A binder for this site on lipoate--protein ligase from Halobacteriales faces mixed chemistry: hydrophobic side chains and open backbone groups lie among acidic and basic residues, so covering the former means accommodating the latter. All structures and outcomes described here are computed predictions, not experimental measurements.

Target sequence: MSPRASRKIPDGKLVRVDLDVSDRIDRATITGDFFVEPPSARAAFETAIEGHPRTVDRDRLLDALAAVEATPIGFSIDDLADVTREALDG

Starting binder sequence: QKLLTEKDMEKAMKKLEKVADKNKDSKFSEAFDEALKELGFDDLSDFQIDIMRSYAELYLENGGKASPSMKANFKQNLRDANAEVILEALQ

Structure prediction before any mutation:
Amino acid sequence: MSPRASRKIPDGKLVRVDLDVSDRIDRATITGDFFVEPPSARAAFETAIEGHPRTVDRDRLLDALAAVEATPIGFSIDDLADVTREALDG
Amino acid sequence: QKLLTEKDMEKAMKKLEKVADKNKDSKFSEAFDEALKELGFDDLSDFQIDIMRSYAELYLENGGKASPSMKANFKQNLRDANAEVILEALQ
């Protein structure tokens, strides 16, 4: 199952999250027209989302995303958590 | 639908930076549309256009500078857009 959600951030950028989901989030792919410093942090955010149960709540996702040392530009980790939950909720 | 090669991405960055340098004030929006036309990229998706615009906007916000990080992000965003074109074609 490949849920997807996207959000155009007010005064920001487009953030799209694609998931491969079983009983857990097997893979997460984050796309959009945003920027992140360092560029490797995009993969780190994806890894932070992966492995959680499909029932993971927003605050748990946010905690995992907050552990990534990065400077997002055009979005926030709150936005990522929201979009990921939106994808899971279908 | 347009697949942008790595060479296309390099050309786009150079053109967008040049146009931004030349139009730092009130005329950027019009110059941006002309830059895309001059690059000869036809049939760009809205997503591809947004990626191009966002690069130029960040370049201007940084005072006419593009870091290696900005360039890496731009290229990755366009590679993601290419992947979307391919997936859509398989359906």

The 91-residue minibinder meets the target through its third and fourth helices. Each design is made from, and compared with, the best so far, called the incumbent.

The first design changes binder alanine 72 to phenylalanine, aspartate 80 to leucine and glutamate 84 to arginine. Originally, Ala72 rests on target Pro39, Asp80 touches target Thr31 and pairs with Arg42, and Glu84 pairs with target Arg4. The modelled interaction gets weaker. The binder shifts: Phe72 still meets Pro39, but Leu80 only grazes the target and Arg84 lies against target Arg27. The lost salt bridges are a plausible cause.

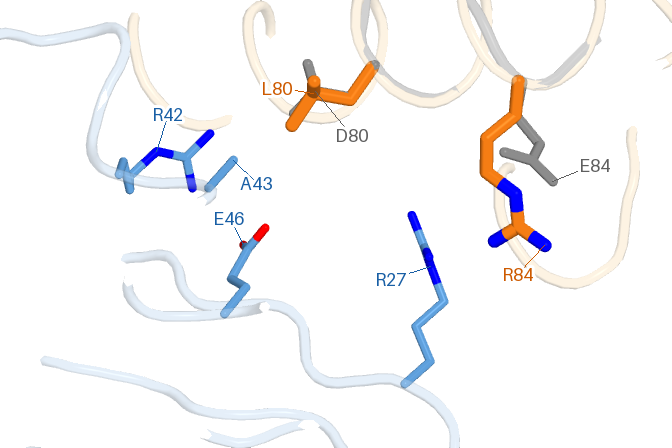
Aspartate 80 to leucine and glutamate 84 to arginine in the new pose near target Arg27 and Arg42, with old side chains gray, new ones orange and target residues blue. Each close-up shows one of several predicted models, with close polar atoms joined by dashes; the text follows the consensus of the predictions, so the two can differ.

The next design changes phenylalanine 47 to isoleucine, isoleucine 51 to tryptophan and asparagine 77 to glutamate. Binder Phe47 covers target Leu14 and Gly32, Ile51 touches target Asp33, and Asn77 hydrogen-bonds to target Arg42 and the backbone of Gly32 and Phe34. Binding is predicted to diminish sharply, and no reliable pose emerges. Tryptophan may be too bulky, and glutamate cannot donate hydrogen bonds as an amide does.

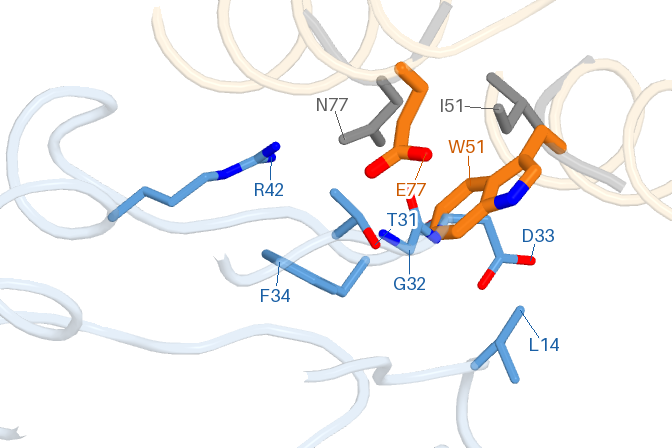
Asparagine 77 to glutamate and isoleucine 51 to tryptophan, overlaid on the earlier pose near target Asp33, Phe34 and Arg42.

Isoleucine 51 to arginine alone replaces the side chain lying against target Asp33. This is expected to reduce affinity greatly. Instead of pairing with the aspartate, Arg51 hydrogen-bonds to target Thr29, near Arg27, in a different pose. The original position may lack room for so long a residue.

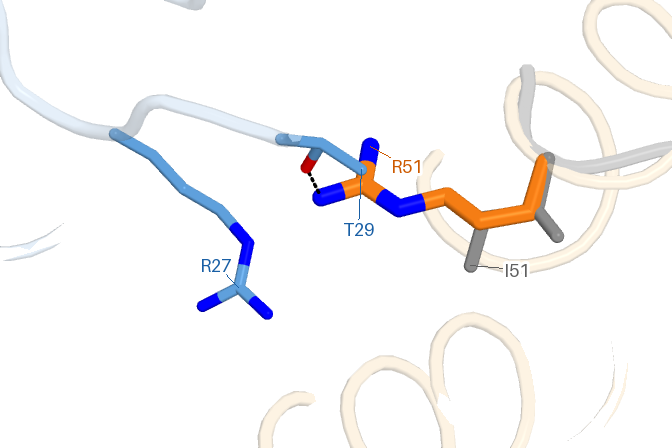
Isoleucine 51 to arginine, with the old binder overlaid on the new pose near target Arg27 and Thr29.

Leucine 78 to isoleucine alters a fourth-helix residue with no persistent target contact. The modelled interaction gets stronger, and this design becomes the incumbent. Ile78 also stays off the target, but binder Leu58 now reaches target Lys13, and binder Asp50 no longer sits close to target Asp33. A small adjustment of helix packing could be responsible.

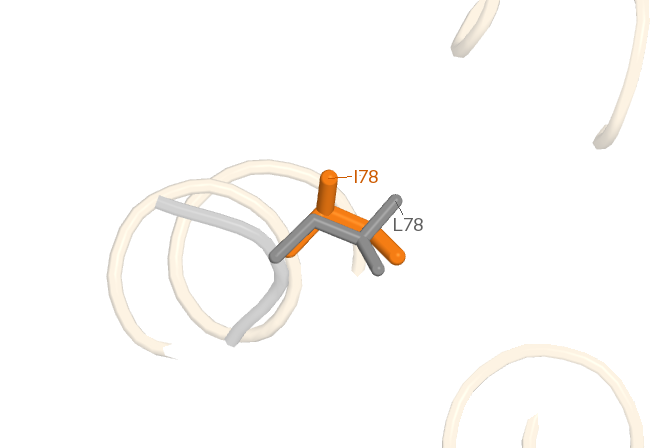
Leucine 78 to isoleucine, with no target residue near enough to draw.

Further along that helix, leucine 87 to arginine changes another residue without a steady partner. It is predicted to boost binding and is carried forward. Arg87 approaches the like-charged target Arg4, while binder Leu58 loses target Lys13 and binder Met70 loses target Phe35. These contacts do not explain the gain.

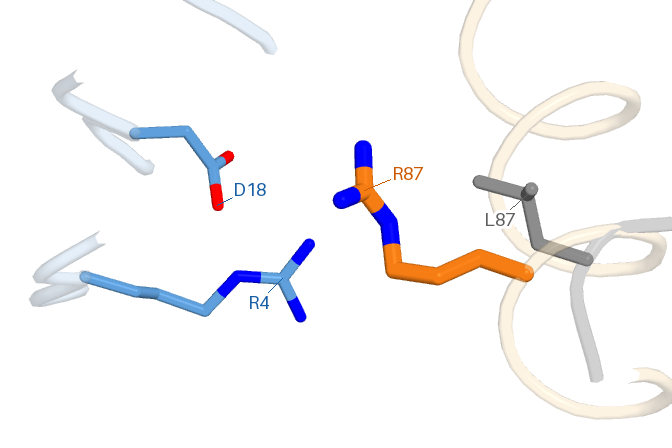
Leucine 87 to arginine beside target Arg4 and Asp18.

Asparagine 23 to tyrosine, phenylalanine 47 to glutamate and isoleucine 49 to valine come together. Of these binder residues, only Phe47 consistently touches the target, at Leu14 and Gly32. The combination is expected to reduce affinity. Glu47 keeps the Leu14 contact and forms a salt bridge with target Arg16, while binder Asp50 again nears target Asp33. The cost could lie in that repulsion or in the substitutions away from the interface.

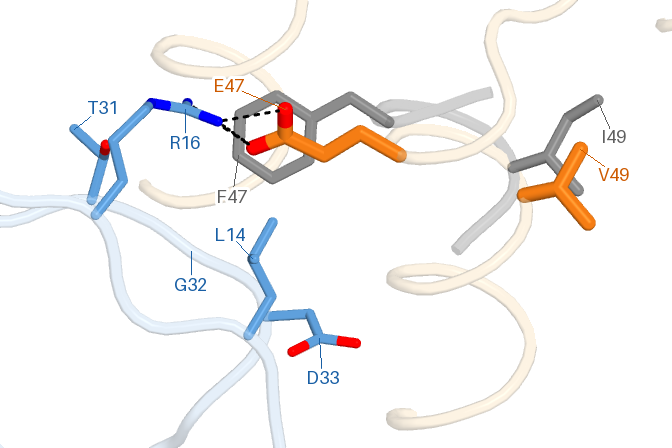
Phenylalanine 47 to glutamate and isoleucine 49 to valine, with target Leu14, Arg16 and Asp33.

Another design combines isoleucine 51 to serine, alanine 72 to isoleucine and phenylalanine 74 to methionine. The old residues touch target Asp33, Pro39 and, faintly, Phe35, respectively. The modelled interaction becomes much weaker. In the altered pose, Ser51 and Ile72 have no steady partners, and Met74 just brushes target Thr31. Phe74 may support the binder's own core, though its role is not isolated.

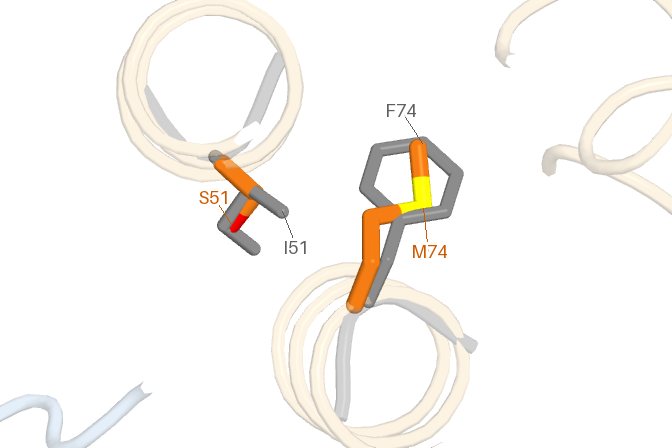
Isoleucine 51 to serine and phenylalanine 74 to methionine in the new pose, with no target residue near enough to draw.

Phenylalanine 47 to glutamate returns, now with isoleucine 51 to threonine and asparagine 73 to glutamine. In the incumbent, Phe47 covers target Leu14 and Gly32, Ile51 meets target Asp33, and Asn73 lies on target Phe35 while hydrogen-bonding to Arg42 and the Val36 backbone. The set is expected to enhance affinity, and all three join Ile78 and Arg87 in the incumbent. Glu47 touches Leu14 and pairs with target Arg16, Thr51 retains Asp33, and Gln73 keeps Phe35 and Val36 but releases Arg42. Binder Met70 also regains Phe35. Because Glu47 made the same salt bridge in a losing design, its companion substitutions probably matter.

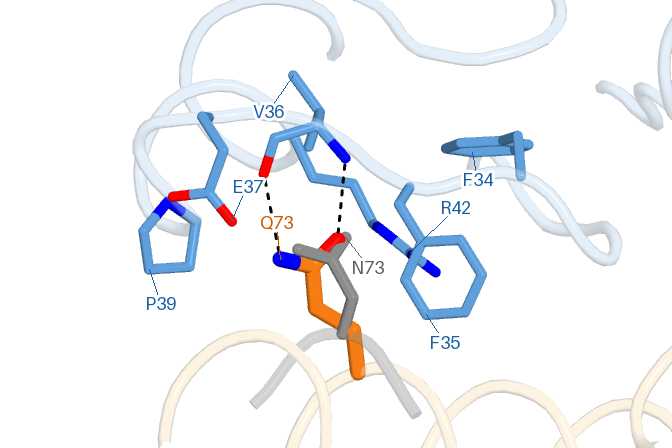
Asparagine 73 to glutamine among target Phe35, Val36 and Arg42.

The following design changes glutamate 47 to aspartate, leucine 58 to valine and aspartate 80 to tyrosine. Glu47 contacts target Leu14 and Arg16, Leu58 target Phe35, and Asp80 target Thr31 and Arg42. Predicted binding diminishes steeply. Asp47 keeps Arg16 but loses Leu14, Val58 stays on Phe35, and Tyr80 keeps Thr31 without the Arg42 salt bridge. Binder Thr51 also leaves target Asp33, suggesting that both helices are disturbed.

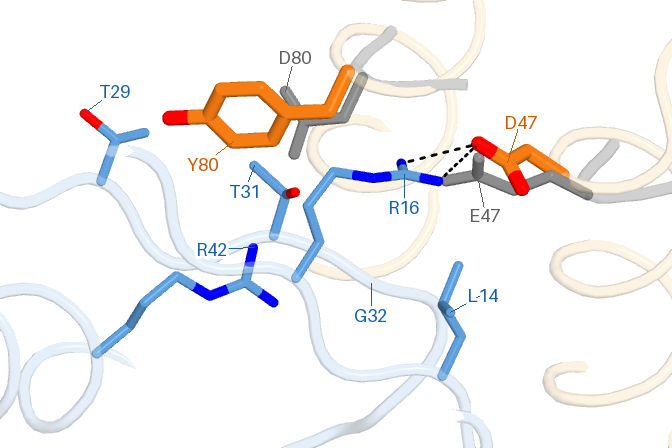
Aspartate 80 to tyrosine and glutamate 47 to aspartate, with target Leu14, Arg16, Thr31 and Arg42.

Serine 54 to alanine removes a binder hydroxyl that hydrogen-bonds to target Lys13 and Asp33. The modelled interaction is essentially unchanged, and the incumbent stays. Ala54 simply rests against Lys13. The hydrogen bonds may return little more than the cost of stripping water from the hydroxyl.

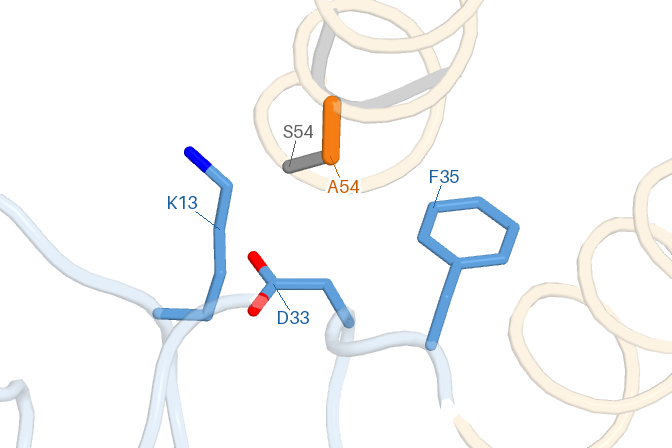
Serine 54 to alanine near target Lys13, Asp33 and Phe35.

Serine 69 to lysine replaces a residue that hydrogen-bonds to target Glu37 and touches Pro39. A large reduction in affinity is expected. Lys69 keeps Pro39 but loses the hydrogen bond and forms no salt bridge with Glu37. Binder Thr51 and Ser54 both lose target Asp33, so the longer side chain may unseat the binder, despite a new pairing of binder Asp50 with target Lys8.

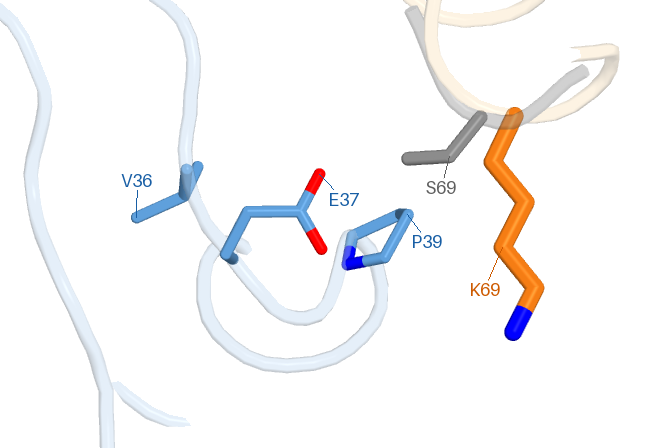
Serine 69 to lysine beside target Val36, Glu37 and Pro39.

Glutamine 73 to lysine exchanges the binder amide that lies on target Phe35 and bonds to the Val36 backbone. This is predicted to diminish binding severely, and the binder cannot be placed with confidence. Both asparagine and glutamine serve here, suggesting that a neutral amide suits this backbone better than a positive charge near target Arg42.

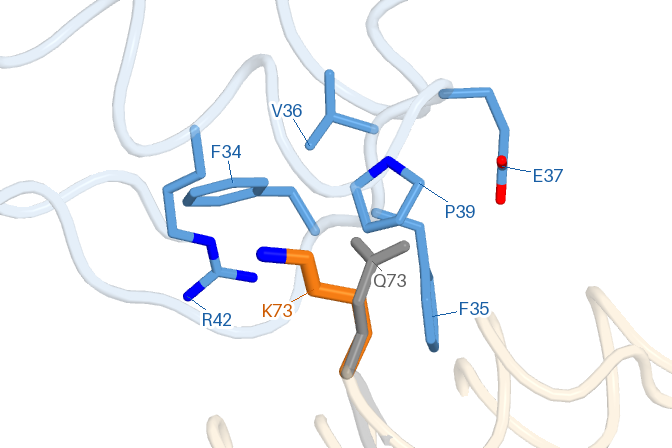
Glutamine 73 to lysine, overlaid on the earlier pose near target Phe35, Val36 and Arg42.

Glutamate 57 to aspartate shortens the binder's salt-bridge partner for target Lys13. Expected affinity holds about level, and Glu57 is retained. Asp57 makes the same bridge, so either length of acid appears adequate for the flexible lysine.

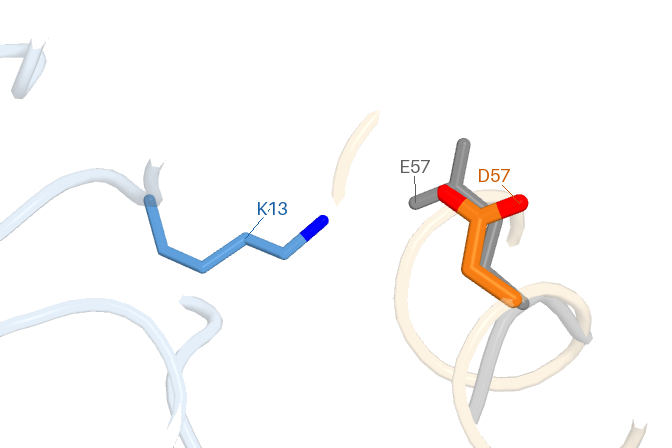
Glutamate 57 to aspartate beside target Lys13.

Serine 54 to threonine adds a methyl group where the binder meets target Lys13 and Asp33. The modelled interaction gets far weaker. Thr54 still bonds to Lys13 but trades Asp33 for target Phe35, while binder Thr51 loses Asp33 and binder Met70 loses Phe35. Since alanine is tolerated, crowding by the branched side chain is a likelier cause than the missing hydrogen bond.

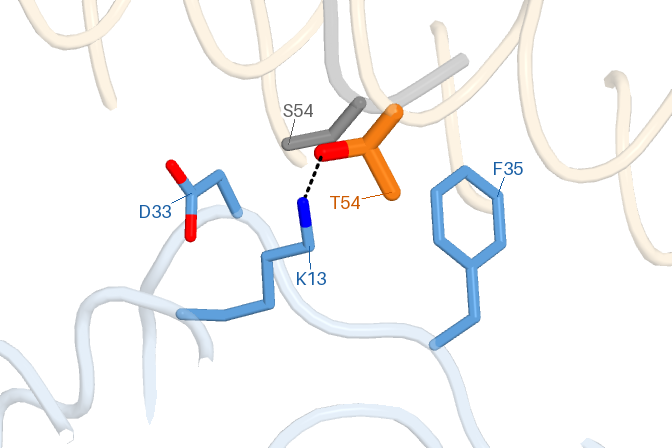
Serine 54 to threonine near target Lys13, Asp33 and Phe35.

Leucine 58 to tyrosine enlarges a residue resting on target Phe35. Predicted binding is much the same, and the incumbent stands. Tyr58 touches both Phe35 and target Ile73, but binder Met70 comes off Phe35, so one contact may merely replace another.

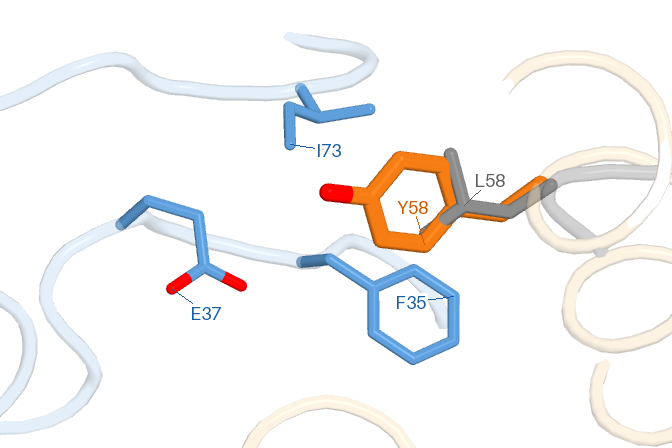
Leucine 58 to tyrosine with target Phe35, Glu37 and Ile73.

Leucine 58 to tryptophan, methionine 70 to tryptophan and asparagine 77 to leucine form another design. Leu58 and Met70 share target Phe35, while Asn77 bonds to target Arg42 and the Phe34 backbone. Together they are expected to reduce affinity substantially. No dependable pose results. Two indoles may overcrowd Phe35, and leucine cannot replace the amide's hydrogen bonds, but these effects cannot be separated.

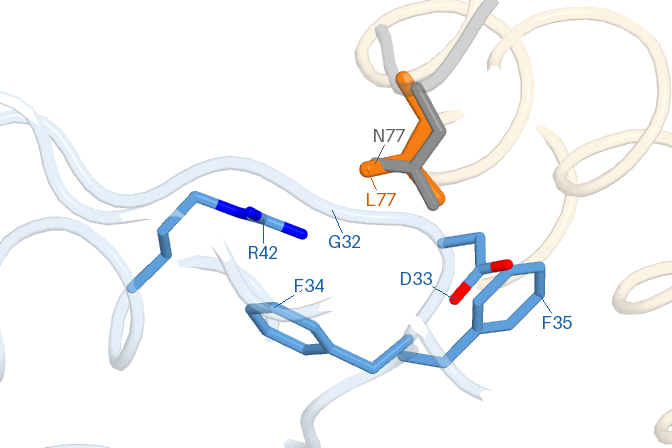
Asparagine 77 to leucine, with target Gly32, Phe34 and Arg42.

A further design changes binder tyrosine 55 to lysine, glutamine 73 to isoleucine and arginine 87 to lysine. Tyr55 grazes target Phe35, Gln73 engages target Phe35 and Val36, and Arg87 lies against target Arg4. The modelled interaction weakens greatly, leaving the binder's placement uncertain. Loss of the amide at position 73 would fit the earlier lysine result, though the other substitutions may contribute.

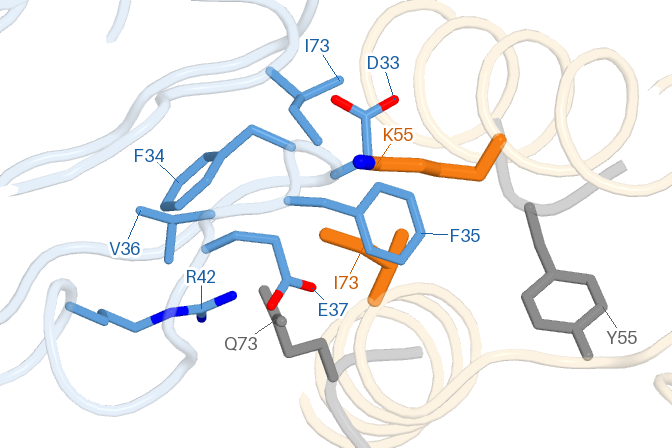
Glutamine 73 to isoleucine and tyrosine 55 to lysine, overlaid on the earlier pose near target Phe35, Val36 and Arg42.

The best design overall carries Glu47, Thr51, Gln73, Ile78 and Arg87. Its interface is confidently modelled, and it is predicted to bind far more strongly than the starting design.

Final binder sequence: QKLLTEKDMEKAMKKLEKVADKNKDSKFSEAFDEALKELGFDDLSDEQIDTMRSYAELYLENGGKASPSMKAQFKQNIRDANAEVIREALQ

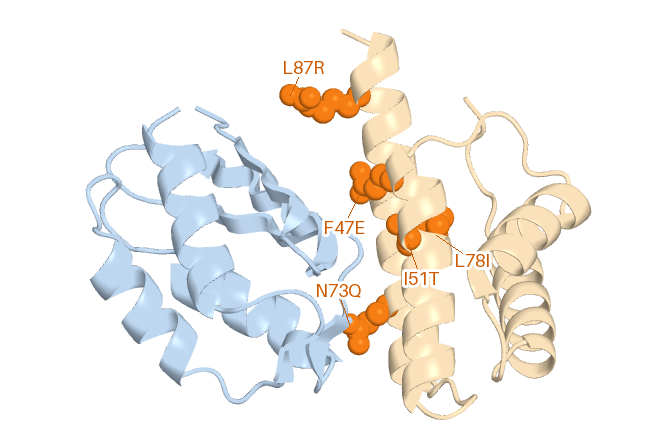
The final complex, with the target pale blue, the binder pale orange and side chains that differ from the start as orange spheres.

The predictions favor a binder that surrounds target Phe35 with Leu58, Met70 and Gln73, and offers neutral amides at positions 73 and 77 to the target backbone at Val36 and Phe34. Around this center they favor acids facing the target's basic residues: Glu47 and Glu84 toward Arg16, Glu84 also toward Arg4, Asp80 toward Arg42, and either acid at 57 toward Lys13. Binder Ile78 and Arg87 each help in the models, for reasons their contacts leave unclear.

Compact residues are preferred near target Asp33 and Glu37: threonine or isoleucine at binder position 51, serine or alanine at 54, and serine at 69. Position 58 has room for tyrosine. The predictions disfavor threonine at 54 and long positive side chains at 51, 69 and 73, even where a target acid lies nearby. Replacing binder Asn77 or Asp80 also looks risky, although that evidence comes only from combined substitutions.